Editing a minibinder for a Thiotrichaceae WGR domain-containing protein

The target sequence, possibly a single domain of the protein: MIKIWINKKTRRHYTAHFQEDLLGDLILVQSWGSLDSGVGRIQKRLMQNKREGFLAVEAISRTRKKHKYTLINKEAKSGQ

The starting minibinder, 92 residues long: SEDAKLALRIQLKIIESFIIELLNAKSDDKIQQILKAVDAMKEGLDEDFDIEELRNEIKSLKSLISPEEKALQSILDTMEELLDIMEEEEKN

A model of the two together, with the target as the first chain:
């Protein structure tokens, strides 16, 4: 699961994706910054399970929409 | 759009950094092949490339790598999703 948002007016990016680490732990990786300056900030959060991860991403999605970010992901049928 | 391509390039750099961390932890020819695939994806943002050929390469890598290598499988899954986003951006 990966989601990428952009705000064209402020020229900022925001991403959220799941990554499993070498120990098999589920990590929610979030990054944000200016489209002009590159990566910006990265935050890694340990998730207890996929359910916690999906709930966190849903909350992020609502916040990004409230702040006028547009999701650039293809609206696909249920994936991972 | 140029903004979407910038965002995709940024995300590919983040994925690349995770792959480099894994390569530093254990040197492996399959991990180097994943790095080459990321480089091809980055080049594909600037020029036309065969998305389906690269998708098939990623699927081949997924079949070669043990399902228990969850970090590598997770990276490959993310790369496949990024290819889907790149394909959609090419239509615009």
């Amino acid at each position: 699961m990966i989601k990428i948002w952009i705000n064209k007016k402020t020229r900022r990016h925001y991403t959220a994706h799941f990554q499993e680490d070498l120990l098999g732990d589920l990590i929610l990786v979030q990054s944000w910054g200016s489209l002009d300056s590159g990566v910006g900030r990265i935050q890694k959060r340990l998730m207890q399970n996929k359910r916690e991860g999906f709930l966190a991403v849903e909350a992020i999605s609502r916040t990004r929409k409230k702040h006028k970010y547009t999701l650039i992901n293809k609206e696909a049928k249920s994936g991972q | 759009s140029e903004d979407a391509k910038l965002a995709l390039r940024i995300q590919l750099k983040i994925i690349e950094s995770f792959i480099i961390e894994l390569l530093n932890a254990k040197s492996d020819d399959k991990i180097q092949q994943i790095l080459k695939a990321v480089d091809a994806m980055k080049e594909g943002l600037d020029e036309d490339f065969d998305i389906e050929e690269l998708r098939n390469e990623i699927k081949s890598l997924k079949s070669l790598i043990s399902p228990e290598e969850k970090a590598l499988q997770s990276i490959l899954d993310t790369m496949e999703e990024l290819l889907d986003i790149m394909e959609e951006e090419e239509k615009n």

The site is a set of target strands and their neighboring loops. Binder helix 1 crosses the strands at target I4, T15 and H17 and reaches a loop carrying L35 and V39. Binder helix 4 runs from target residues Q19 to L22, past I2, toward I72 and N73.

The structures and binding outcomes here are all predictions, with no experimental measurements behind them. Each mutant is made from the best design so far and compared with it, and its edits carry forward only if it does better.

Does D3→Y/A7→W push the binder's affinity up or down? Result: down, and the predicted drop is large. Binder D3 forms a salt bridge with target R11, which tyrosine cannot replace, and tryptophan may crowd the space between binder A7 and target I4, I6 and L35. The mutant cannot be placed reliably on the target, so both explanations are inferences.

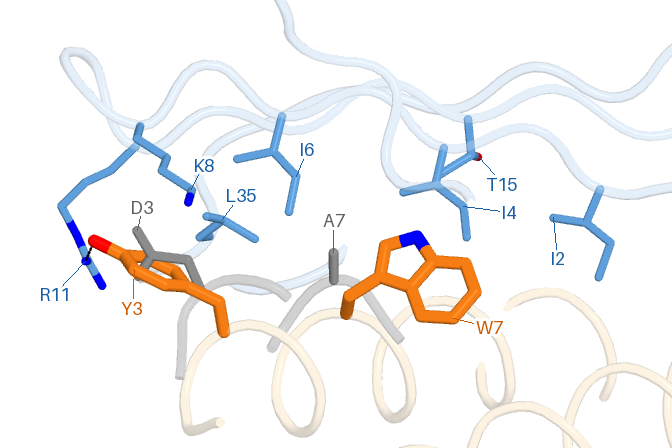
D3→Y/A7→W near target I4, I6, R11 and L35, with old side chains in gray, new ones in orange and target residues in blue. These views use one predicted model apiece and draw its polar contacts as dashes; the text goes by what most predictions agree on, which may be fewer bonds.

Good or bad for binding: L6→F/E89→D? Result: very bad, by prediction. Binder L6 rests against target L35, while binder E89 only grazes target I72. A rigid aromatic ring may fit the loop less well than leucine, but no dependable complex emerges to show which edit matters.

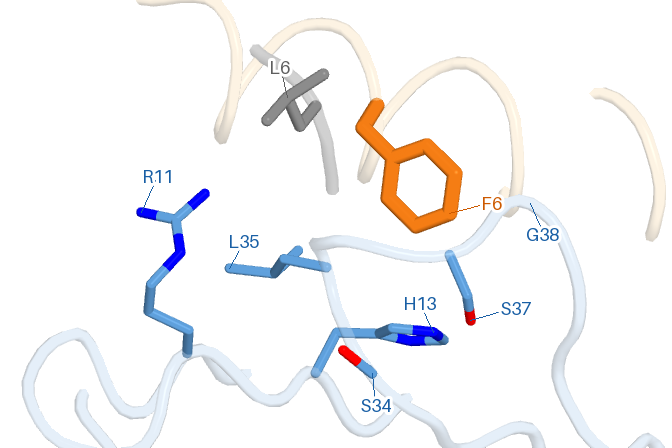
L6→F beside target R11, H13 and L35.

What is the impact of L22→A/T78→E on binding strength? Result: predicted strength falls sharply. Binder L22 meets the target's own L22, and binder T78 lies against target I2. The mutant's placement is uncertain, but alanine plausibly gives up hydrophobic contact while glutamate brings a charge next to a nonpolar side chain.

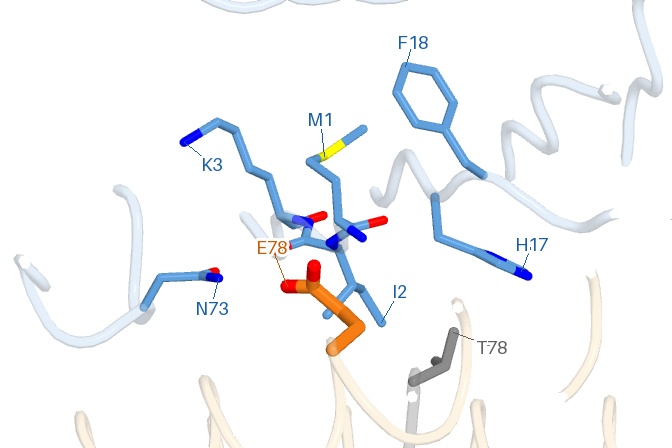
T78→E laid onto the earlier design's pose, near target I2, H17 and F18.

Any binding penalty from L8→F/A71→G? Result: yes, a heavy one is predicted. Binder L8 only brushes target I4 and I72. Binder A71 makes a backbone hydrogen bond to target Q19 and nestles against D21 and L22. Glycine may loosen the helix there, and phenylalanine may be too bulky, though there is no trustworthy structure to check.

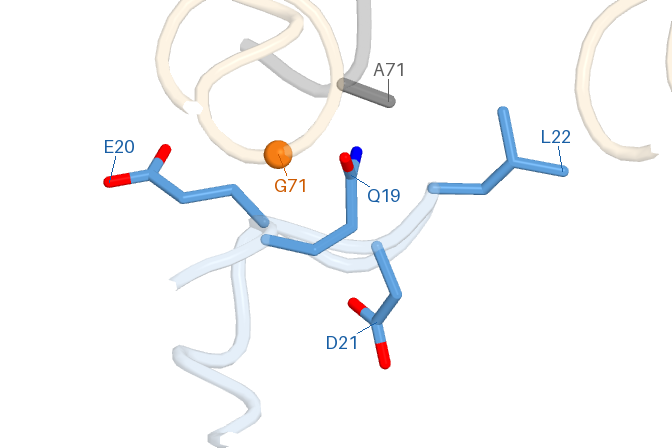
A71→G laid onto the earlier design's pose, beside target Q19, D21 and L22.

Does F18→Y/E89→R undermine what the best design so far does well? Result: yes, it severely undermines predicted binding. Binder F18 sits against target H17, V29 and K44, where an added hydroxyl might lack room or a partner. Arginine also reverses the charge near target I72. With the bound arrangement unresolved, neither edit can be singled out.

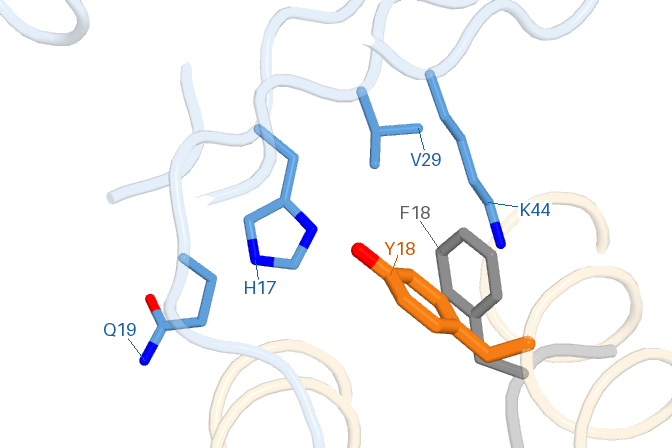
F18→Y among target H17, Q19, V29 and K44.

If the binder carries S74→H/E81→D, does binding get stronger? Result: no, it is expected to weaken greatly. Binder S74 hydrogen bonds to the backbone of target E20, and binder E81 to that of target M1 and I2. Such bonds depend on reach, so a larger ring and a shorter acid could both miss, although the mutant's geometry remains unclear.

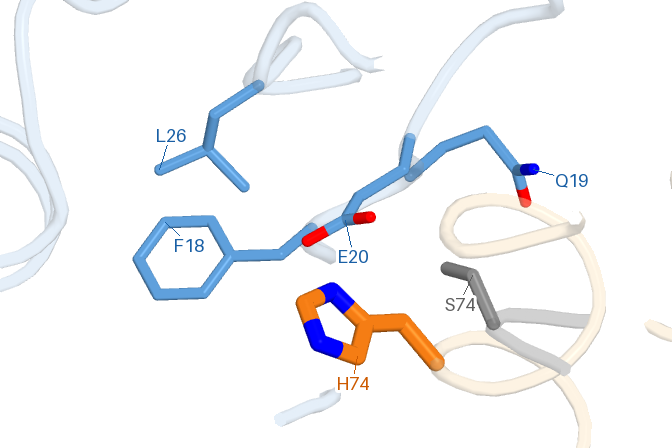
S74→H laid onto the earlier design's pose, near target F18, Q19 and E20.

Which way would you expect L6→K/T78→N to move affinity? Result: up, according to the prediction. Binder K6 keeps leucine's contact with target L35 and adds a salt bridge to D36, despite the nearby positive charge of R11. Binder N78 still touches target I2 and adds hydrogen bonds to target Q19 and the backbone of target F18. Elsewhere, binder K13 gains contact with target V39 and binder I85 with target I2. Each edit seems to supply a polar partner while preserving packing, so either could be responsible. Both carry forward.

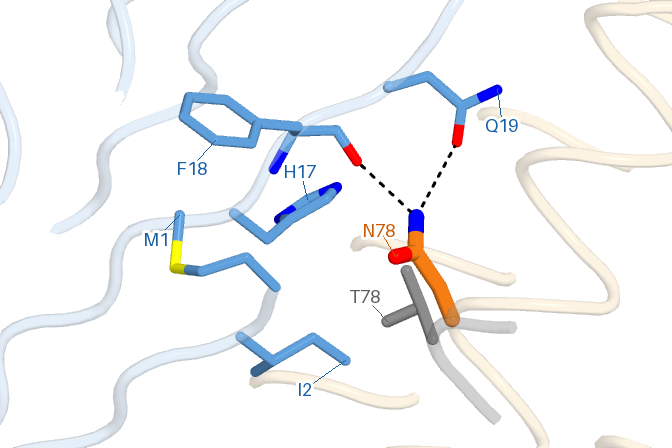
T78→N beside target I2, F18 and Q19.

Is K6→D/E88→L good or bad for binding? Result: bad, with a large computed loss. Binder E88 has no stable target contact at this stage, whereas binder K6 pairs with target D36. Aspartate could turn that attraction into repulsion, but the mutant yields no convincing complex to confirm it.

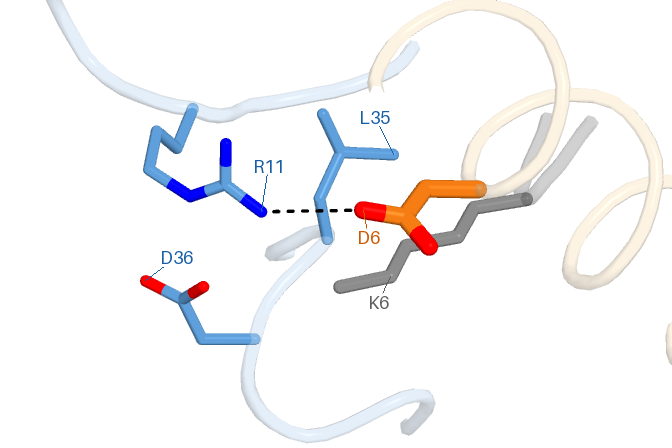
K6→D near target R11, L35 and D36.

How does N78→Q/E88→K affect binding strength? Result: modelled strength decreases steeply. Binder Q78 keeps asparagine's partners, and binder K88 adds hydrogen bonds to the backbone of target I72 and N73, so the local contacts do not explain the drop. Elsewhere, binder A71 loses its bond to target Q19, and binder L8 and K13 lose target I72 and V39, respectively. The longer glutamine may be shifting the whole binder.

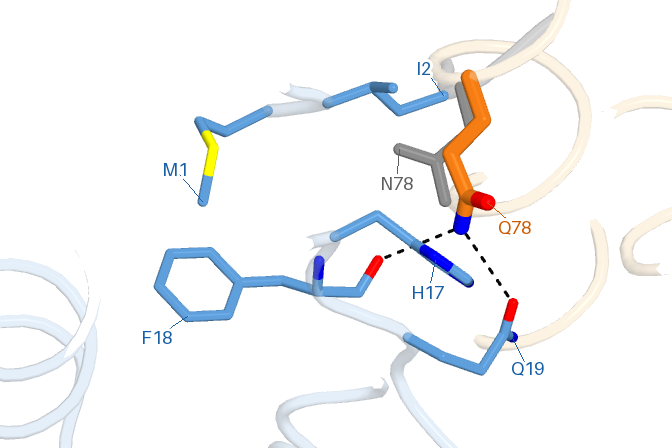
N78→Q beside target I2, F18 and Q19.

Does K6→A/I85→M carry a binding penalty? Result: yes, a large predicted penalty. Alanine cannot make lysine's salt bridge to target D36. Binder I85 fits against target I2, I72 and N73, where flexible methionine may settle less firmly. How this mutant would dock is uncertain.

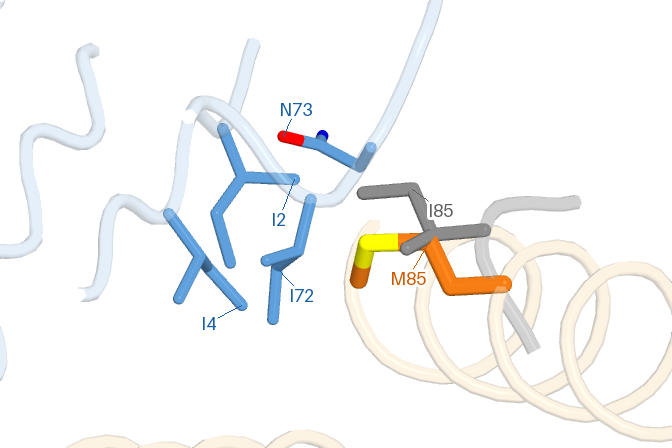
I85→M among target I2, I72 and N73.

Does N78→H/L82→I undercut the best design so far? Result: yes, predicted binding suffers badly. Binder H78 bonds to the backbone of target M1 and F18 and touches I2 and H17, but gives up the bond to Q19. Binder I82 keeps leucine's contact with target I2, while binder I85 loses its own. The changed shapes may disturb packing there, though the contacts hardly explain so large a loss.

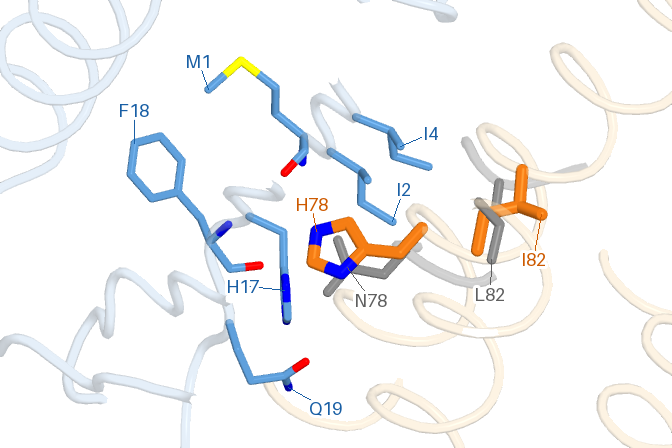
N78→H/L82→I near target M1, I2, H17 and F18.

Would the binder hold more tightly with S74→P/E89→Q? Result: no, it is predicted to weaken instead. Binder P74 still touches target E20 but lacks the hydroxyl that bonds to its backbone, and proline tends to distort helices. Binder Q89 only skims target I72, probably offering little in return.

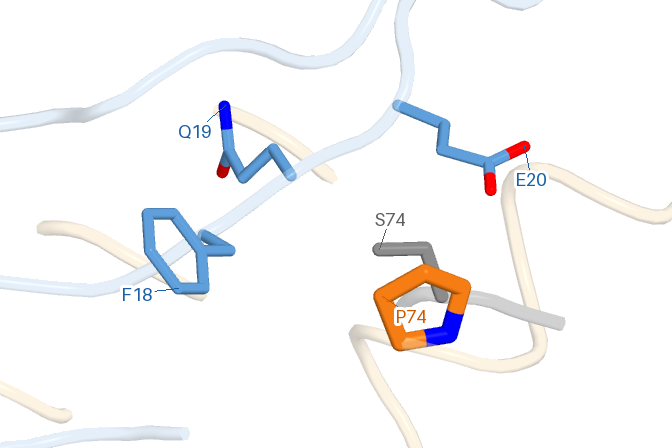
S74→P beside target F18, Q19 and E20.

Up or down for affinity: Q11→L/S74→Y? Result: far down, as computed. Binder Q11 hydrogen bonds to target T15 and H17, which a leucine side chain cannot do. Tyrosine is probably too long to reproduce serine's bond to the target E20 backbone. No reliable binding mode is found, so this reasoning rests on the old contacts.

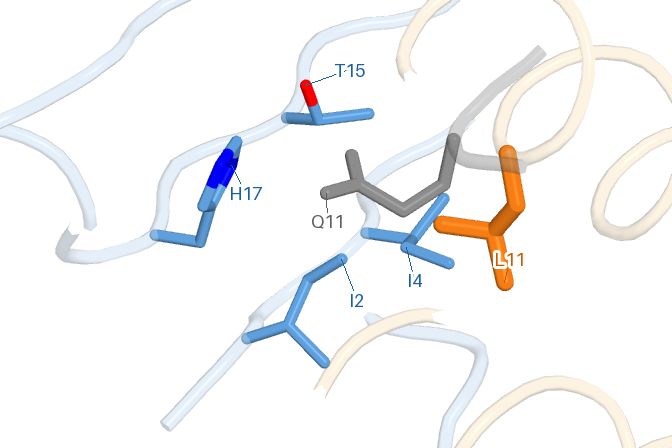
Q11→L among target I2, I4, T15 and H17.

Good or bad for binding: N78→D/N92→M? Result: bad, the prediction says. Binder D78 stays against target I2 but loses the hydrogen bonds to target F18 and Q19. Binder position 92 makes no lasting contact either way. The likelier cause is that aspartate, although close to asparagine in size, is charged and lacks its hydrogen bond donor.

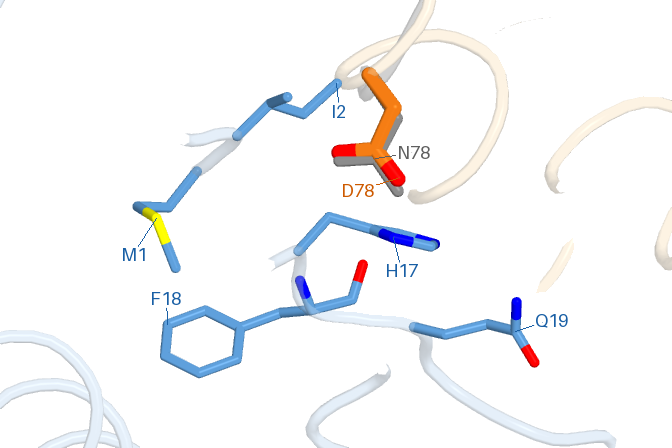
N78→D beside target I2, F18 and Q19.

What does K6→V/N92→L do to binding strength? Result: predicted strength decreases greatly. Valine removes the charge that pairs with target D36 and suits a helix less well than lysine. Binder N92 has no regular target partner, which points toward position 6, but the modelled complex is too uncertain to settle it.

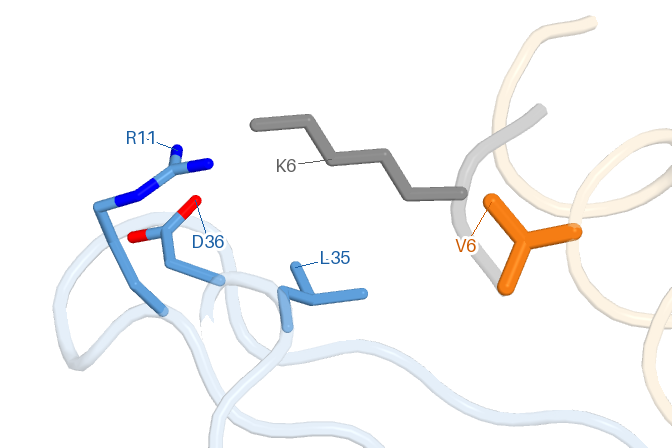
K6→V laid onto the earlier design's pose, near target R11, L35 and D36.

Any cost to binding from A7→M/N78→I? Result: yes, a steep computed cost. Binder M7 reaches much further than alanine, packing against target I4, I6, H13, T15, L35 and I72. Binder I78 touches target H17 but loses asparagine's hydrogen bonds and its contact with target I2, and binder Q11 no longer bonds to target H17. The extra packing apparently fails to make up for these losses.

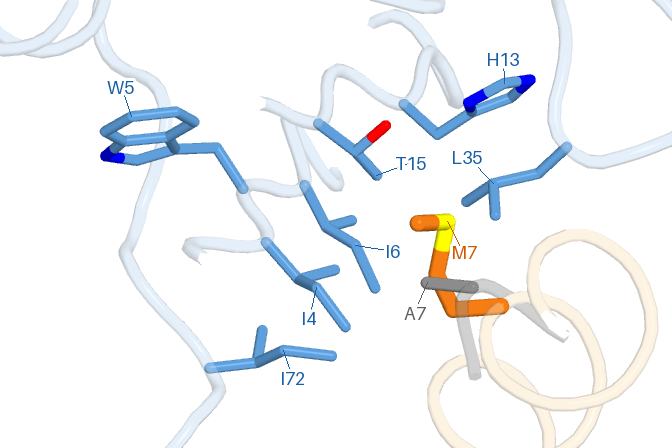
A7→M among target I4, I6, H13, T15, L35 and I72.

Does A71→H/E89→V undermine what the best design so far does well? Result: no, it builds on it, with stronger predicted binding. Binder H71 keeps alanine's contacts with target Q19, D21 and L22. Binder V89 settles against target I72, a hydrophobic partner that glutamate does not hold. Binder E88 gains a hydrogen bond to target N73, and binder S74 takes over from N78 in bonding to target Q19, while binder F18 loses target V29 and K44. Better seating of the end of helix 4 is a plausible reason, though neither edit is tested alone. Both carry forward.

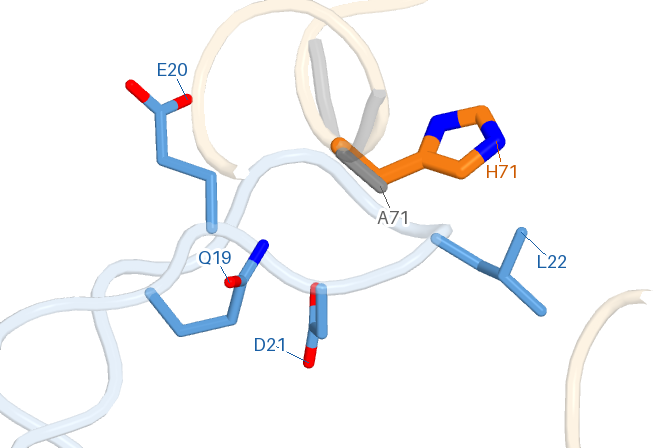
A71→H beside target Q19, D21 and L22.

If the binder carries E81→K/L82→R, does binding strengthen? Result: no, it is expected to become much weaker. Binder E81 bonds to the backbone of target M1 and I2, and binder L82 leans on target I2. Long, positive side chains probably suit neither role, though the mutant has no clear placement.

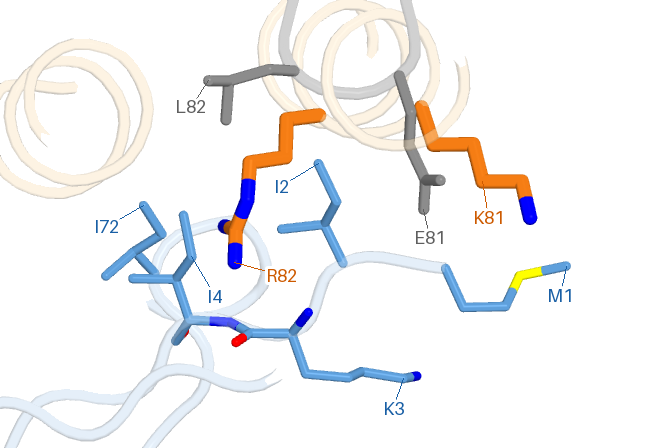
E81→K/L82→R laid onto the earlier design's pose, near target M1, I2 and K3.

Does E81→V/I85→L push affinity up or down? Result: neither direction, it seems, as predicted binding stays about the same. Binder V81 keeps contact with target I2 but drops the backbone hydrogen bonds. Binder L85 keeps target N73 but loses I2 and I72. The contacts do not explain why these losses are tolerated, and the edits are not carried forward.

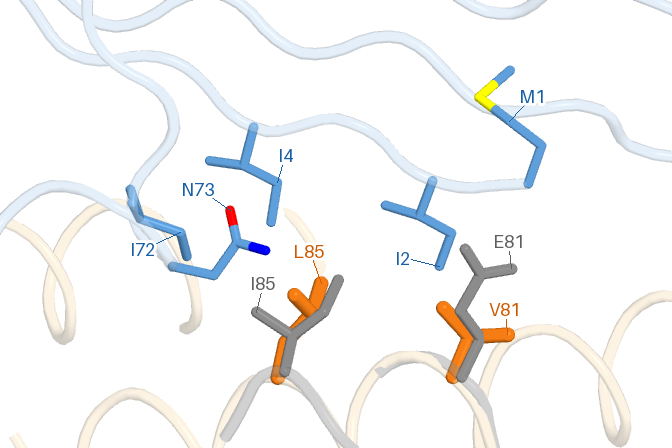
E81→V/I85→L near target M1, I2, I72 and N73.

The best design overall carries L6→K/A71→H/T78→N/E89→V and is predicted to bind far better than the starting one, with a confidently modelled interface.

Its sequence: SEDAKKALRIQLKIIESFIIELLNAKSDDKIQQILKAVDAMKEGLDEDFDIEELRNEIKSLKSLISPEEKHLQSILDNMEELLDIMEEVEKN

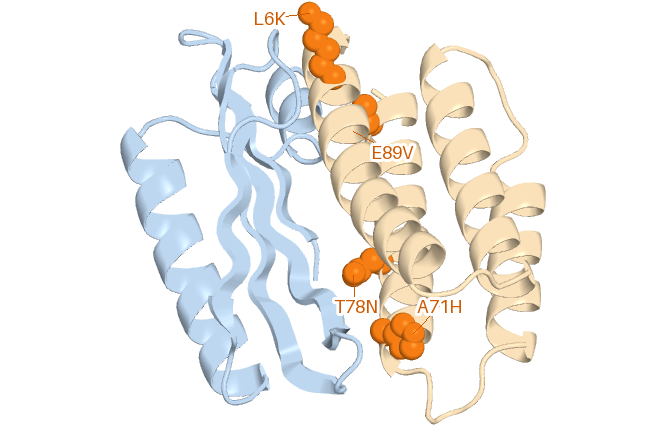
The final complex, with the target in pale blue, the binder in pale orange and side chains that differ from the start as orange spheres.

So what does this target want? On binder helix 1, the predictions favor an acid at position 3 for target R11, lysine at 6 for target D36, and glutamine at 11 for target H17. Hydrophobic binder residues I10 and I14 cover target V39, and binder L22 meets target L22.

On binder helix 4, they favor compact polar side chains that reach the target's backbone: serine at 74 for target E20 and asparagine at 78 for target F18. Histidine fits at 71, while nonpolar side chains at 82, 85 and 89 cover target I2 and I72. The hydrogen bonds of binder E81 appear dispensable, at least alongside leucine at 85.

The predictions argue against mutants that give up K6 or N78, add bulk at binder position 7, put a ring at 74, or place positive charges at 81 and 82. Because the edits all come in pairs, each single-position preference remains an inference. Extra contacts at an edited residue are a poor guide on their own, so check what the rest of the interface loses.